# Design review: a minibinder against a Mor transcription activator domain-containing protein

The target was a Mor transcription activator domain-containing protein from Comamonadaceae.

Target sequence, possibly a single domain of the protein: MVETFERMDLNQLTQEQLAPLEELIPPGWPATWRDLATSHFITLLSAPGAGQANDLARLAVALTLGIAQDLGGSQPYIPVGADVMSSARARRVIDLLGQRLSYKQVADATGLTESRVRQIESEWRKQQMLLRQGQLQLED

Starting minibinder: SMTLDDVLEETAKRIINFAKEQGYDIDDPKVQEKLYRILVHDAKIIVGYLSGVNEDYARQAPSSYANLPRIFGEVLRELQ

Here is the predicted structure of the unmutated complex.
């Protein structure tokens, strides 16, 4: 006979139950990272015989960092409120486009969709235009 | 009403959805292989912890590890 447990819903948890996780999440993690950590934590917290909530929160944060590092090609430090140009992934995309690879070639090389590649380029162009605008103002 | 297989199914969903939100093409076989390896790694951590605190999960663990390829494939098809 297989033992099962009922997973808690986020709406059923009090702020006090979530506090161990909220205290460990670094300030300014993107919403997707916070959601991932919360989902891990709720599953672990719901298991019968689960350990101390603080240990589960540490585990949830660690699992989230591992996934983000593996998928982001990331450094141990990941910027809060992510400027697209601060990630290794974004720099790789811009480098490949500068080598005159097509959007499809860049997507294939990075594992991203073409849509995401175009988005990264658009954010880069916007950032470059803002920097150029600021330089012109300083020269005045 | 979660078995260990259910826990791993949720874990696969978290990984695949996160990859989609980061802009990965989950139809790309190379991306799928990477996501599966991430699932295997996370499964060892989660199952290792749960098995340590609950004997019934320890009993389920070998079957659930064996089910990982099927679980990944089913979740991938659902989210594609």
């Amino acid at each position: 006979m297989v033992e099962t447990f009922e997973r808690m819903d986020l709406n059923q948890l009090t702020q006090e139950q979530l506090a161990p996780l909220e205290e460990l999440i670094p300030p300014g993690w993107p919403a997707t990272w916070r959601d991932l950590a919360t989902s891990h934590f709720i599953t672990l917290l719901s298991a019968p015989g689960a350990g101390q909530a603080n240990d589960l929160a540490r585990l949830a944060v660690a699992l989230t960092l591992g996934i983000a590092q593996d998928l982001g090609g990331s450094q141990p430090y990941i910027p809060v409120g992510a400027d697209v140009m601060s990630s290794a992934r974004a720099r790789r995309v811009i480098d490949l486009l500068g080598q005159r690879l097509s959007y499809k070639q860049v997507a294939d090389a990075t594992g991203l969709t073409e849509s995401r590649v175009r988005q990264i380029e658009s954010e880069w162009r916007k950032q470059q235009m803002l920097l150029r605008q600021g330089q012109l103002q300083l020269e005045d | 009403s979660m078995t260990l297989d259910d826990v791993l199914e949720e874990t696969a969903k978290r990984i695949i959805n996160f990859a989609k939100e980061q802009g990965y093409d989950i139809d790309d076989p190379k991306v799928q292989e990477k996501l599966y390896r991430i699932l295997v790694h996370d499964a060892k951590i989660i199952v290792g912890y749960l098995s340590g605190v609950n004997e019934d999960y320890a009993r389920q663990a070998p079957s659930s590890y064996a089910n990982l390829p099927r679980i990944f494939g089913e979740v991938l098809r659902e989210l594609q």

All structures and outcomes in this review were computed, and none was measured.

## G23D

G23D was expected to leave binding about as it was. Gly23, in the loop after the binder's first helix, made a backbone-to-backbone hydrogen bond with target Thr113. Aspartate kept that bond and added a salt bridge to target Arg116, while binder Gln22 gained a hydrogen bond to target Arg89. The new charge pair may have barely repaid the cost of shedding water. The starting design remained the current lead.

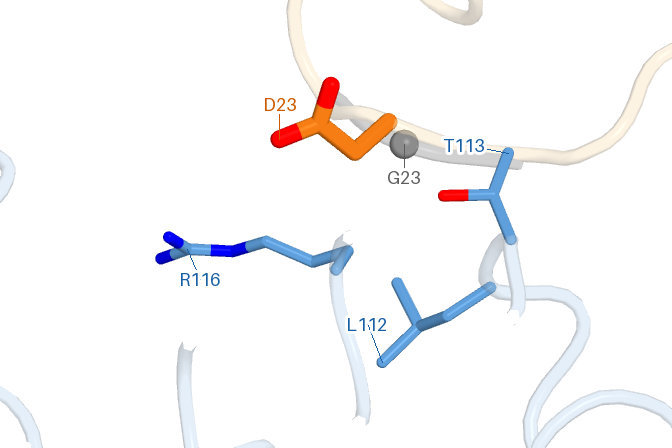
G23D beside target Leu112, Thr113 and Arg116, with the old side chain in gray, the new one in orange and target residues in blue. Only one of the repeated predictions is pictured each time, with dashes for its possible hydrogen bonds; the discussion ignores those that don't recur across predictions.

## I45M

When I45M went into the binder, predicted affinity rose sharply. Ile45, on helix 2, lay against target Leu59 and Leu63, and methionine had the same partners. Its longer, unbranched chain plausibly settled against these leucines more comfortably.

Other contacts shifted too, so the gain may not have been purely local. Binder Asn54 moved its hydrogen bond from the backbone of target Pro48 to that of Gly49, and binder Tyr57 bonded to the Pro48 backbone. Binder Ser1 lost its backbone bond with target Phe5, and binder Phe18 lost contact with target Trp33. This mutant became the current lead, and I45M was carried forward.

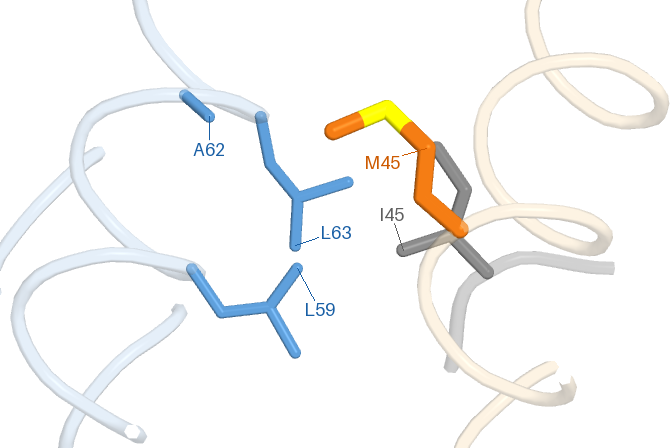
I45M with target Leu59, Ala62 and Leu63.

## I38E

I38E: no real change in predicted binding. Ile38, on binder helix 2, rested against target Asp70 and Leu71. Glutamate gave up Leu71, reached target Ile67 and hydrogen-bonded to its backbone, but also brought a negative charge close to Asp70. The gains and costs may have cancelled, and the mutation was not kept.

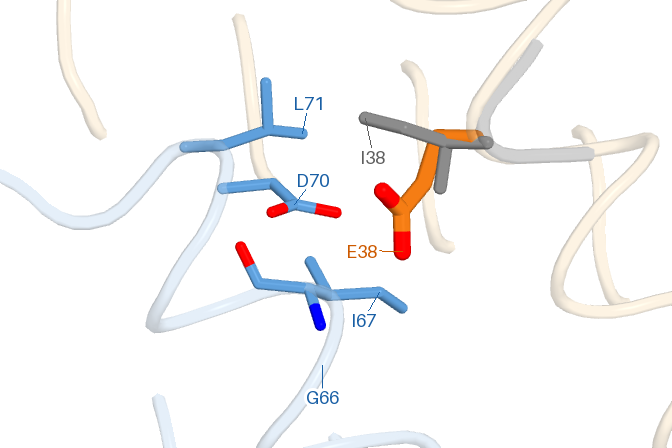
I38E with target Gly66, Ile67, Asp70 and Leu71.

## Y57Q

By the model's reckoning, the Y57Q mutant was a weaker binder than the current lead. Tyr57, on binder helix 3, both leaned on target Pro48 and hydrogen-bonded to its backbone. Glutamine preserved only the bond, suggesting that the ring mattered, as aromatic rings often sit well against proline. Among other rearrangements, binder Lys34 and Asn54 lost their hydrogen bonds to the target backbone, which may have added to the cost.

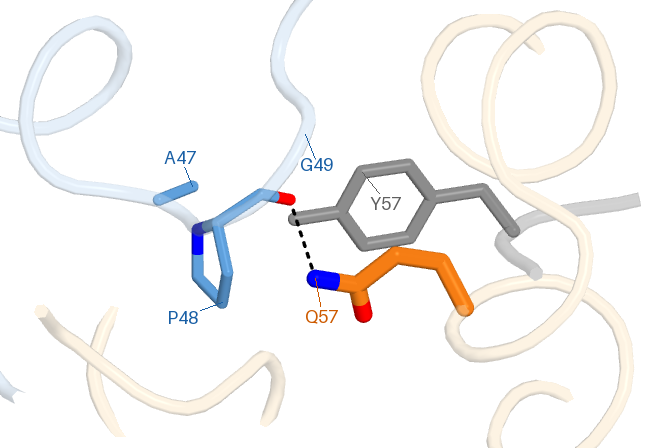
Y57Q with target Ala47, Pro48 and Gly49.

## F18N

Per the model, F18N probably lowered affinity a great deal. Phe18 projected from binder helix 1 into a hydrophobic patch formed by target Leu36, Ile67, Ala68 and Leu71. Asparagine reached only Ile67 and Leu71. The likely problem was a small polar amide that left the patch underfilled and found no hydrogen-bonding partner there.

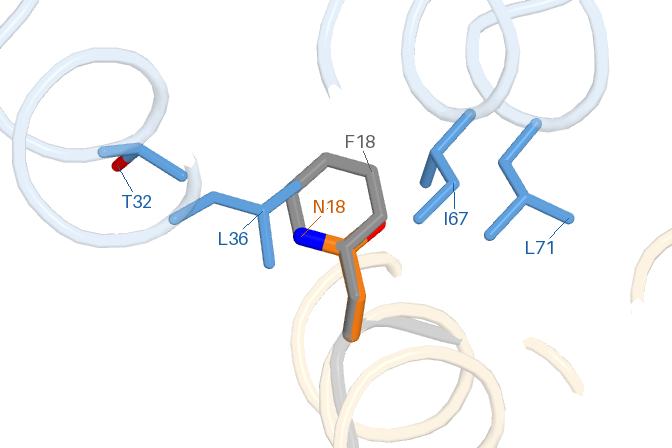
F18N with target Thr32, Leu36, Ile67 and Leu71, the old binder superimposed on the new pose.

## Y24W

Put simply, Y24W left the modelled binder holding on about as tightly as before. Binder loop residue Tyr24 hydrogen-bonded to the backbone of target Leu71 and touched Leu71 and Leu112. Tryptophan retained both interactions with Leu71 and exchanged Leu112 for target Arg89 and Gly111. Either aromatic side chain seemed able to do the job, and tyrosine stayed.

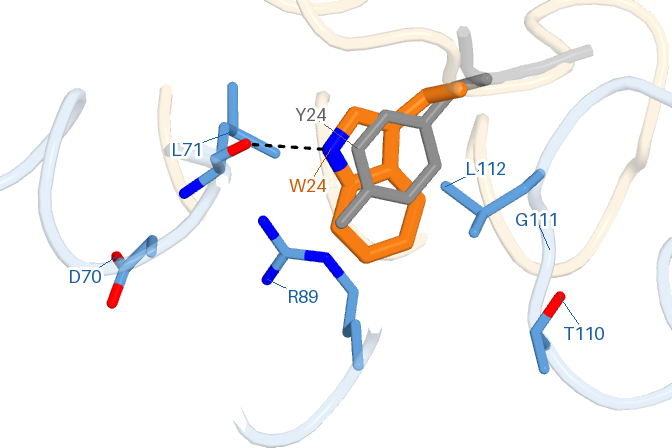
Y24W among target residues including Leu71, Arg89, Gly111 and Leu112.

## F18L

F18L was expected to weaken binding. Leucine at binder position 18 held on to target Ile67 and Leu71 and picked up Trp33, but lost Leu36 and Ala68. The penalty was smaller than with asparagine. Taken together, the two mutants suggested that hydrophobicity supplied part of this position's value and that the breadth of the phenyl ring supplied more.

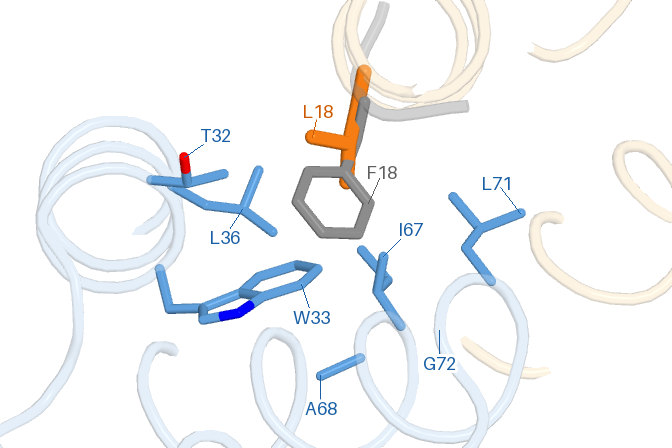
F18L among target residues including Trp33, Leu36, Ile67, Ala68 and Leu71.

## Q22Y

With Q22Y in the binder, computed affinity fell. Gln22, at the end of helix 1, contacted target Gly72 and Arg89 and hydrogen-bonded to the arginine. Tyrosine kept only Gly72. The amide oxygen of glutamine is a good acceptor for arginine, and losing that pairing apparently outweighed the contacts that binder Phe18 and Glu21 gained with target Trp33 and Thr32, respectively.

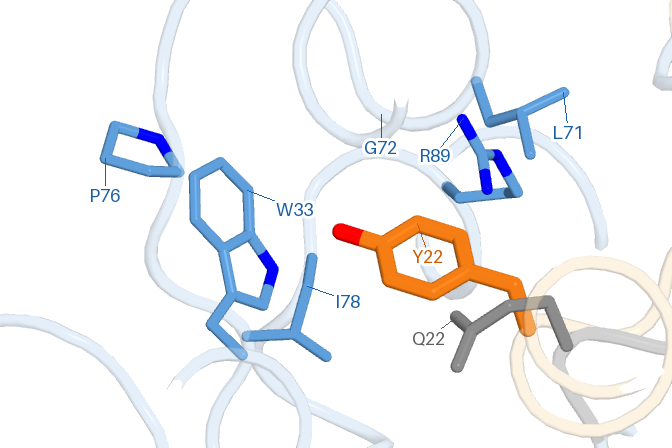
Q22Y among target residues including Trp33, Leu71, Gly72 and Arg89.

## S1E

S1E: a worse binder in the prediction. Ser1, at the binder's N-terminus, only grazed target Pro48, and glutamate did the same. The contacts did not explain the decline.

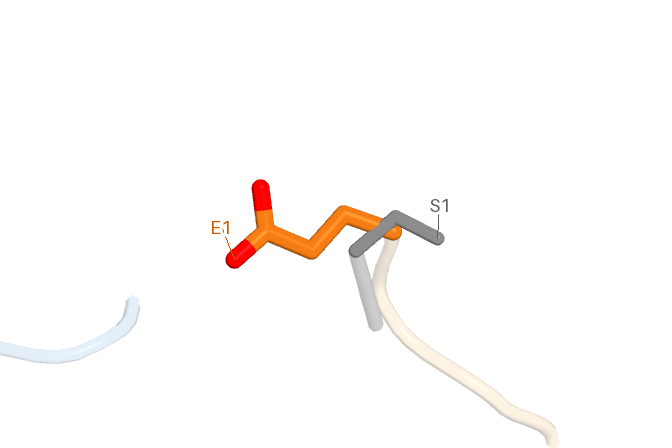
S1E with the old binder superimposed on the new pose and no target residue near enough to be drawn.

## L50E

As the model reckoned it, the L50E mutant bound far more weakly than the current lead. Leu50, on binder helix 2, sat against target Ala50. Glutamate lost that contact and merely brushed target Leu44, Ala47 and Leu56, whose nonpolar side chains could not compensate a charge. Nearby, binder Tyr49 and Asn54 switched hydrogen-bonding partners, and binder Val53 also came away from target Ala50. A carboxylate in these surroundings probably disturbed the fit along the adjoining target loop.

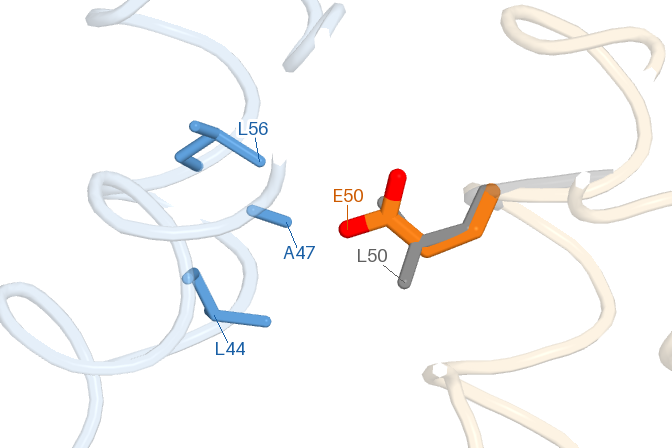
L50E with target Leu44, Ala47 and Leu56, the old binder superimposed on the new pose.

## S1M

According to the model, S1M probably reduced affinity. Methionine made firmer contact with target Pro48 than binder Ser1 had, and binder Glu10 gained a contact with target Phe5. Neither change accounted for the loss, a reminder that added contacts need not improve a design.

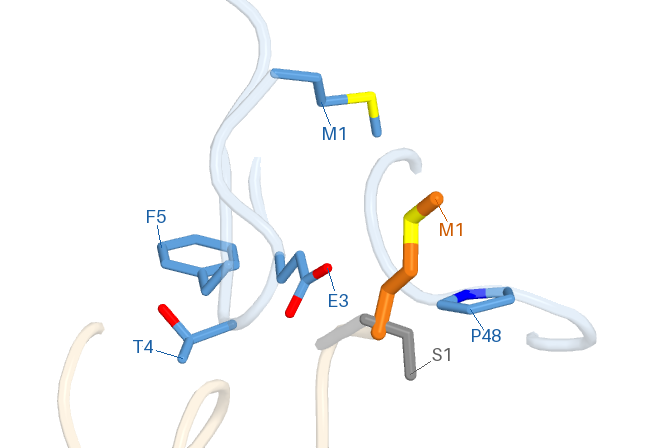
S1M with target Met1, Glu3, Thr4, Phe5 and Pro48.

## V53S

In plain terms, V53S made the binder's predicted grip much looser. Val53, at the end of helix 2, touched target Ala50, and serine still did. However, binder Asn54 moved its hydrogen bond from the backbone of target Gly49 to that of Pro48, and binder Tyr57 lost its own bond to Pro48. Tyr57 had also lost that bond in the neutral Y24W mutant, so it was a poor explanation alone. Serine's smaller, polar side chain may simply have covered the target loop less well.

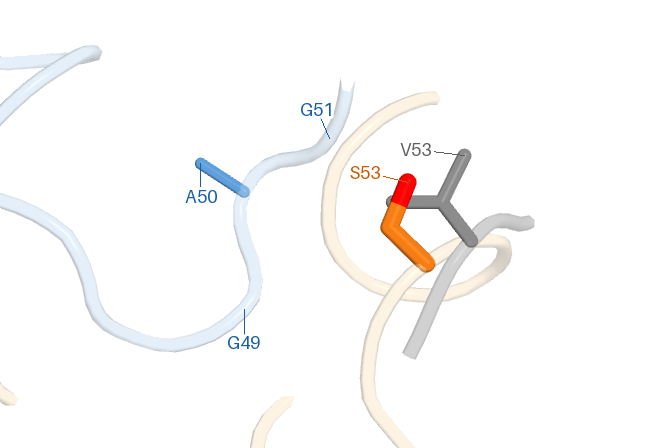
V53S with target Gly49, Ala50 and Gly51.

## G23S

G23S was expected to make little difference to binding. Serine preserved the backbone hydrogen bond between binder position 23 and target Thr113 and added a contact with target Arg116. As with aspartate, reaching the arginine brought no clear benefit, which suggested that this position worked mainly through its backbone. Glycine was retained.

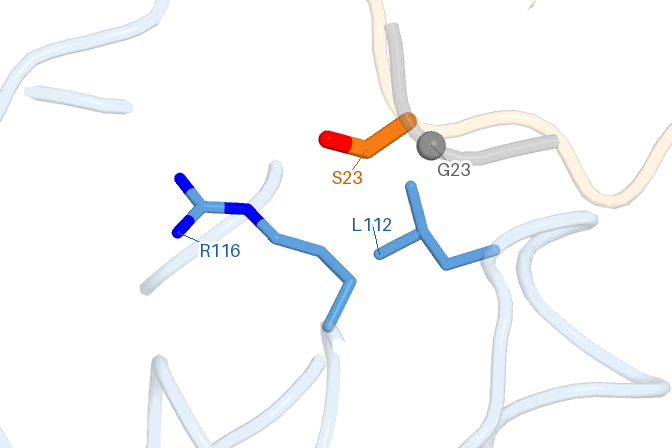
G23S with target Leu112 and Arg116.

## M45Y

When M45Y was introduced, modelled affinity dropped steeply. Binder Met45 had nestled against target Leu59 and Leu63, whereas tyrosine hardly met either. A rigid ring tipped with a hydroxyl probably could not follow the surface that methionine fitted. Across isoleucine, methionine and tyrosine, shape and flexibility seemed to count for more than bulk.

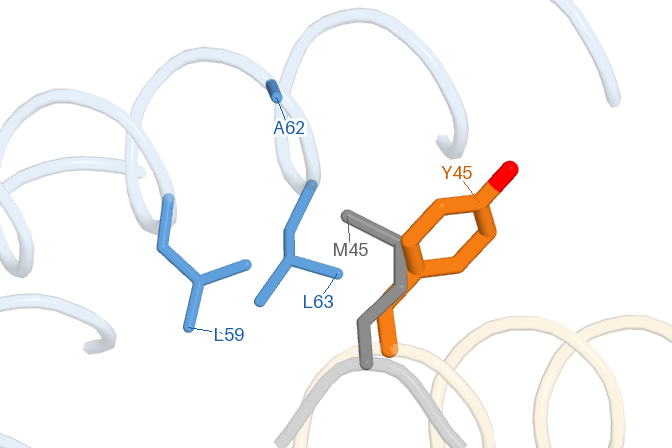
M45Y with target Leu59, Ala62 and Leu63.

## I46E

I46E: a far worse binder, by prediction. Ile46, on binder helix 2, lay against target Leu63. The mutant could not be placed on the target with confidence, so no contacts could be assigned to the glutamate. A reasonable inference was that a charge was poorly tolerated on the hydrophobic surface that also received binder Met45.

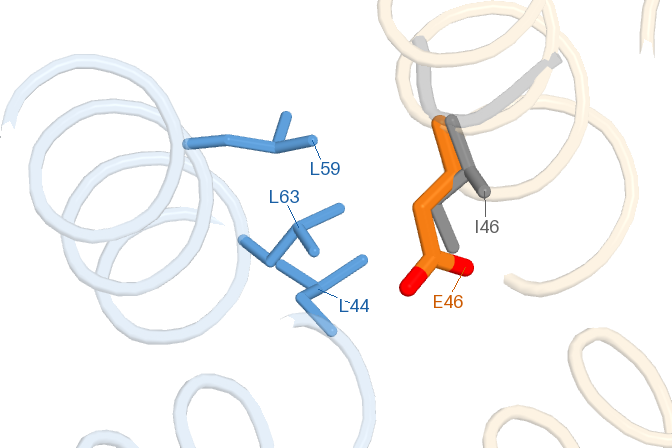
I46E with target Leu44, Leu59 and Leu63, the mutant superimposed on the earlier design's pose.

## R14H

By the model's estimate, the R14H mutant was a stronger binder than the current lead. Arg14, on binder helix 1, lay along target Leu36, Ser39 and His40 and hydrogen-bonded to Ser39, His40 and Thr43. Histidine stayed against Ser39 and His40 and kept the bonds to the Ser39 backbone and Thr43, while giving up the rest.

Elsewhere, binder Phe18 regained target Trp33, binder Ser1 closed on target Pro48, and binder Asn54 replaced Tyr57 in bonding to the Pro48 backbone. A compact, mostly neutral ring may have been cheaper to bury and hold still than arginine, although these other shifts could also have helped. This mutant became the current lead, carrying I45M/R14H.

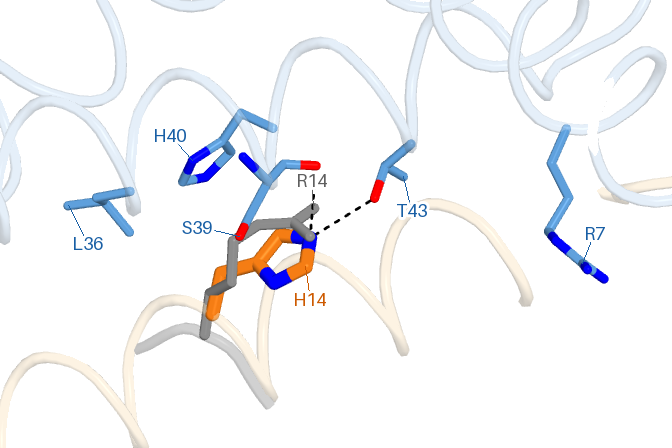
R14H with target Arg7, Leu36, Ser39, His40 and Thr43.

## E21L

Per the model, E21L probably did not alter affinity. Glu21, on binder helix 1, only skimmed target Thr32, and leucine made no consistent contact with the target. The position appeared too peripheral for extra hydrophobic surface to help, and the mutation was not kept.

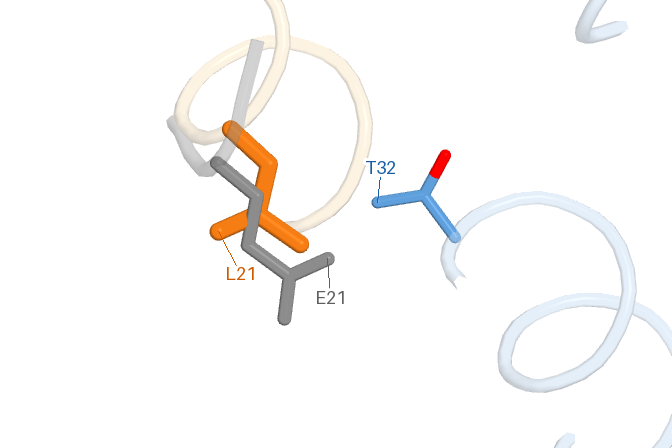
E21L with target Thr32.

## I45M/R14H

The best design overall carried I45M/R14H. It was predicted to bind far better than the starting design, and its interface was modelled with confidence.

Final sequence: SMTLDDVLEETAKHIINFAKEQGYDIDDPKVQEKLYRILVHDAKMIVGYLSGVNEDYARQAPSSYANLPRIFGEVLRELQ

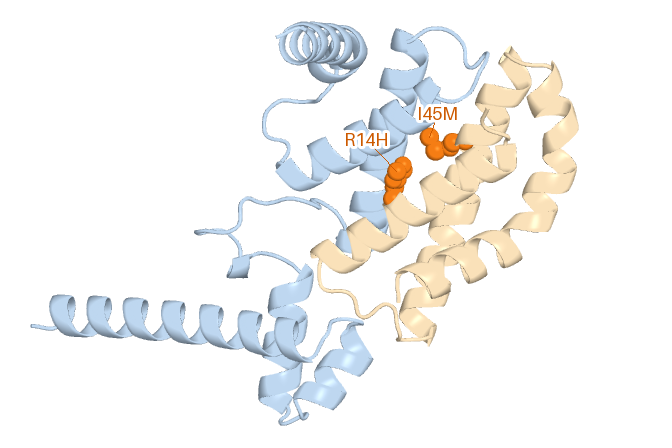
The whole final complex, with the target in pale blue, the binder in pale orange and the side chains changed by I45M/R14H as orange spheres.

The predictions favored a binder that covered the target's hydrophobic helical surface with well-fitted nonpolar side chains. On binder helix 1, that meant the ring of Phe18 against target Trp33, Leu36, Ile67, Ala68 and Leu71. On helix 2, it meant flexible Met45 against target Leu59, Ala62 and Leu63, with Ile46 alongside. Binder Leu50, Val53 and Tyr57 extended the cover over the target loop from Ala47 to Ala50, and the polar replacements tried there all fared worse.

Around this core, the predictions favored histidine over arginine at binder position 14, facing target Ser39, His40 and Thr43. They also preferred glutamine to tyrosine at binder position 22 and, for unclear reasons, serine at position 1. Binder positions 21, 23, 24 and 38 accepted the replacements tried without benefit. The changes to avoid most were a negative charge at binder position 46 or 50, a small polar residue at 18 or 53, and a bulky ring such as tyrosine at 45.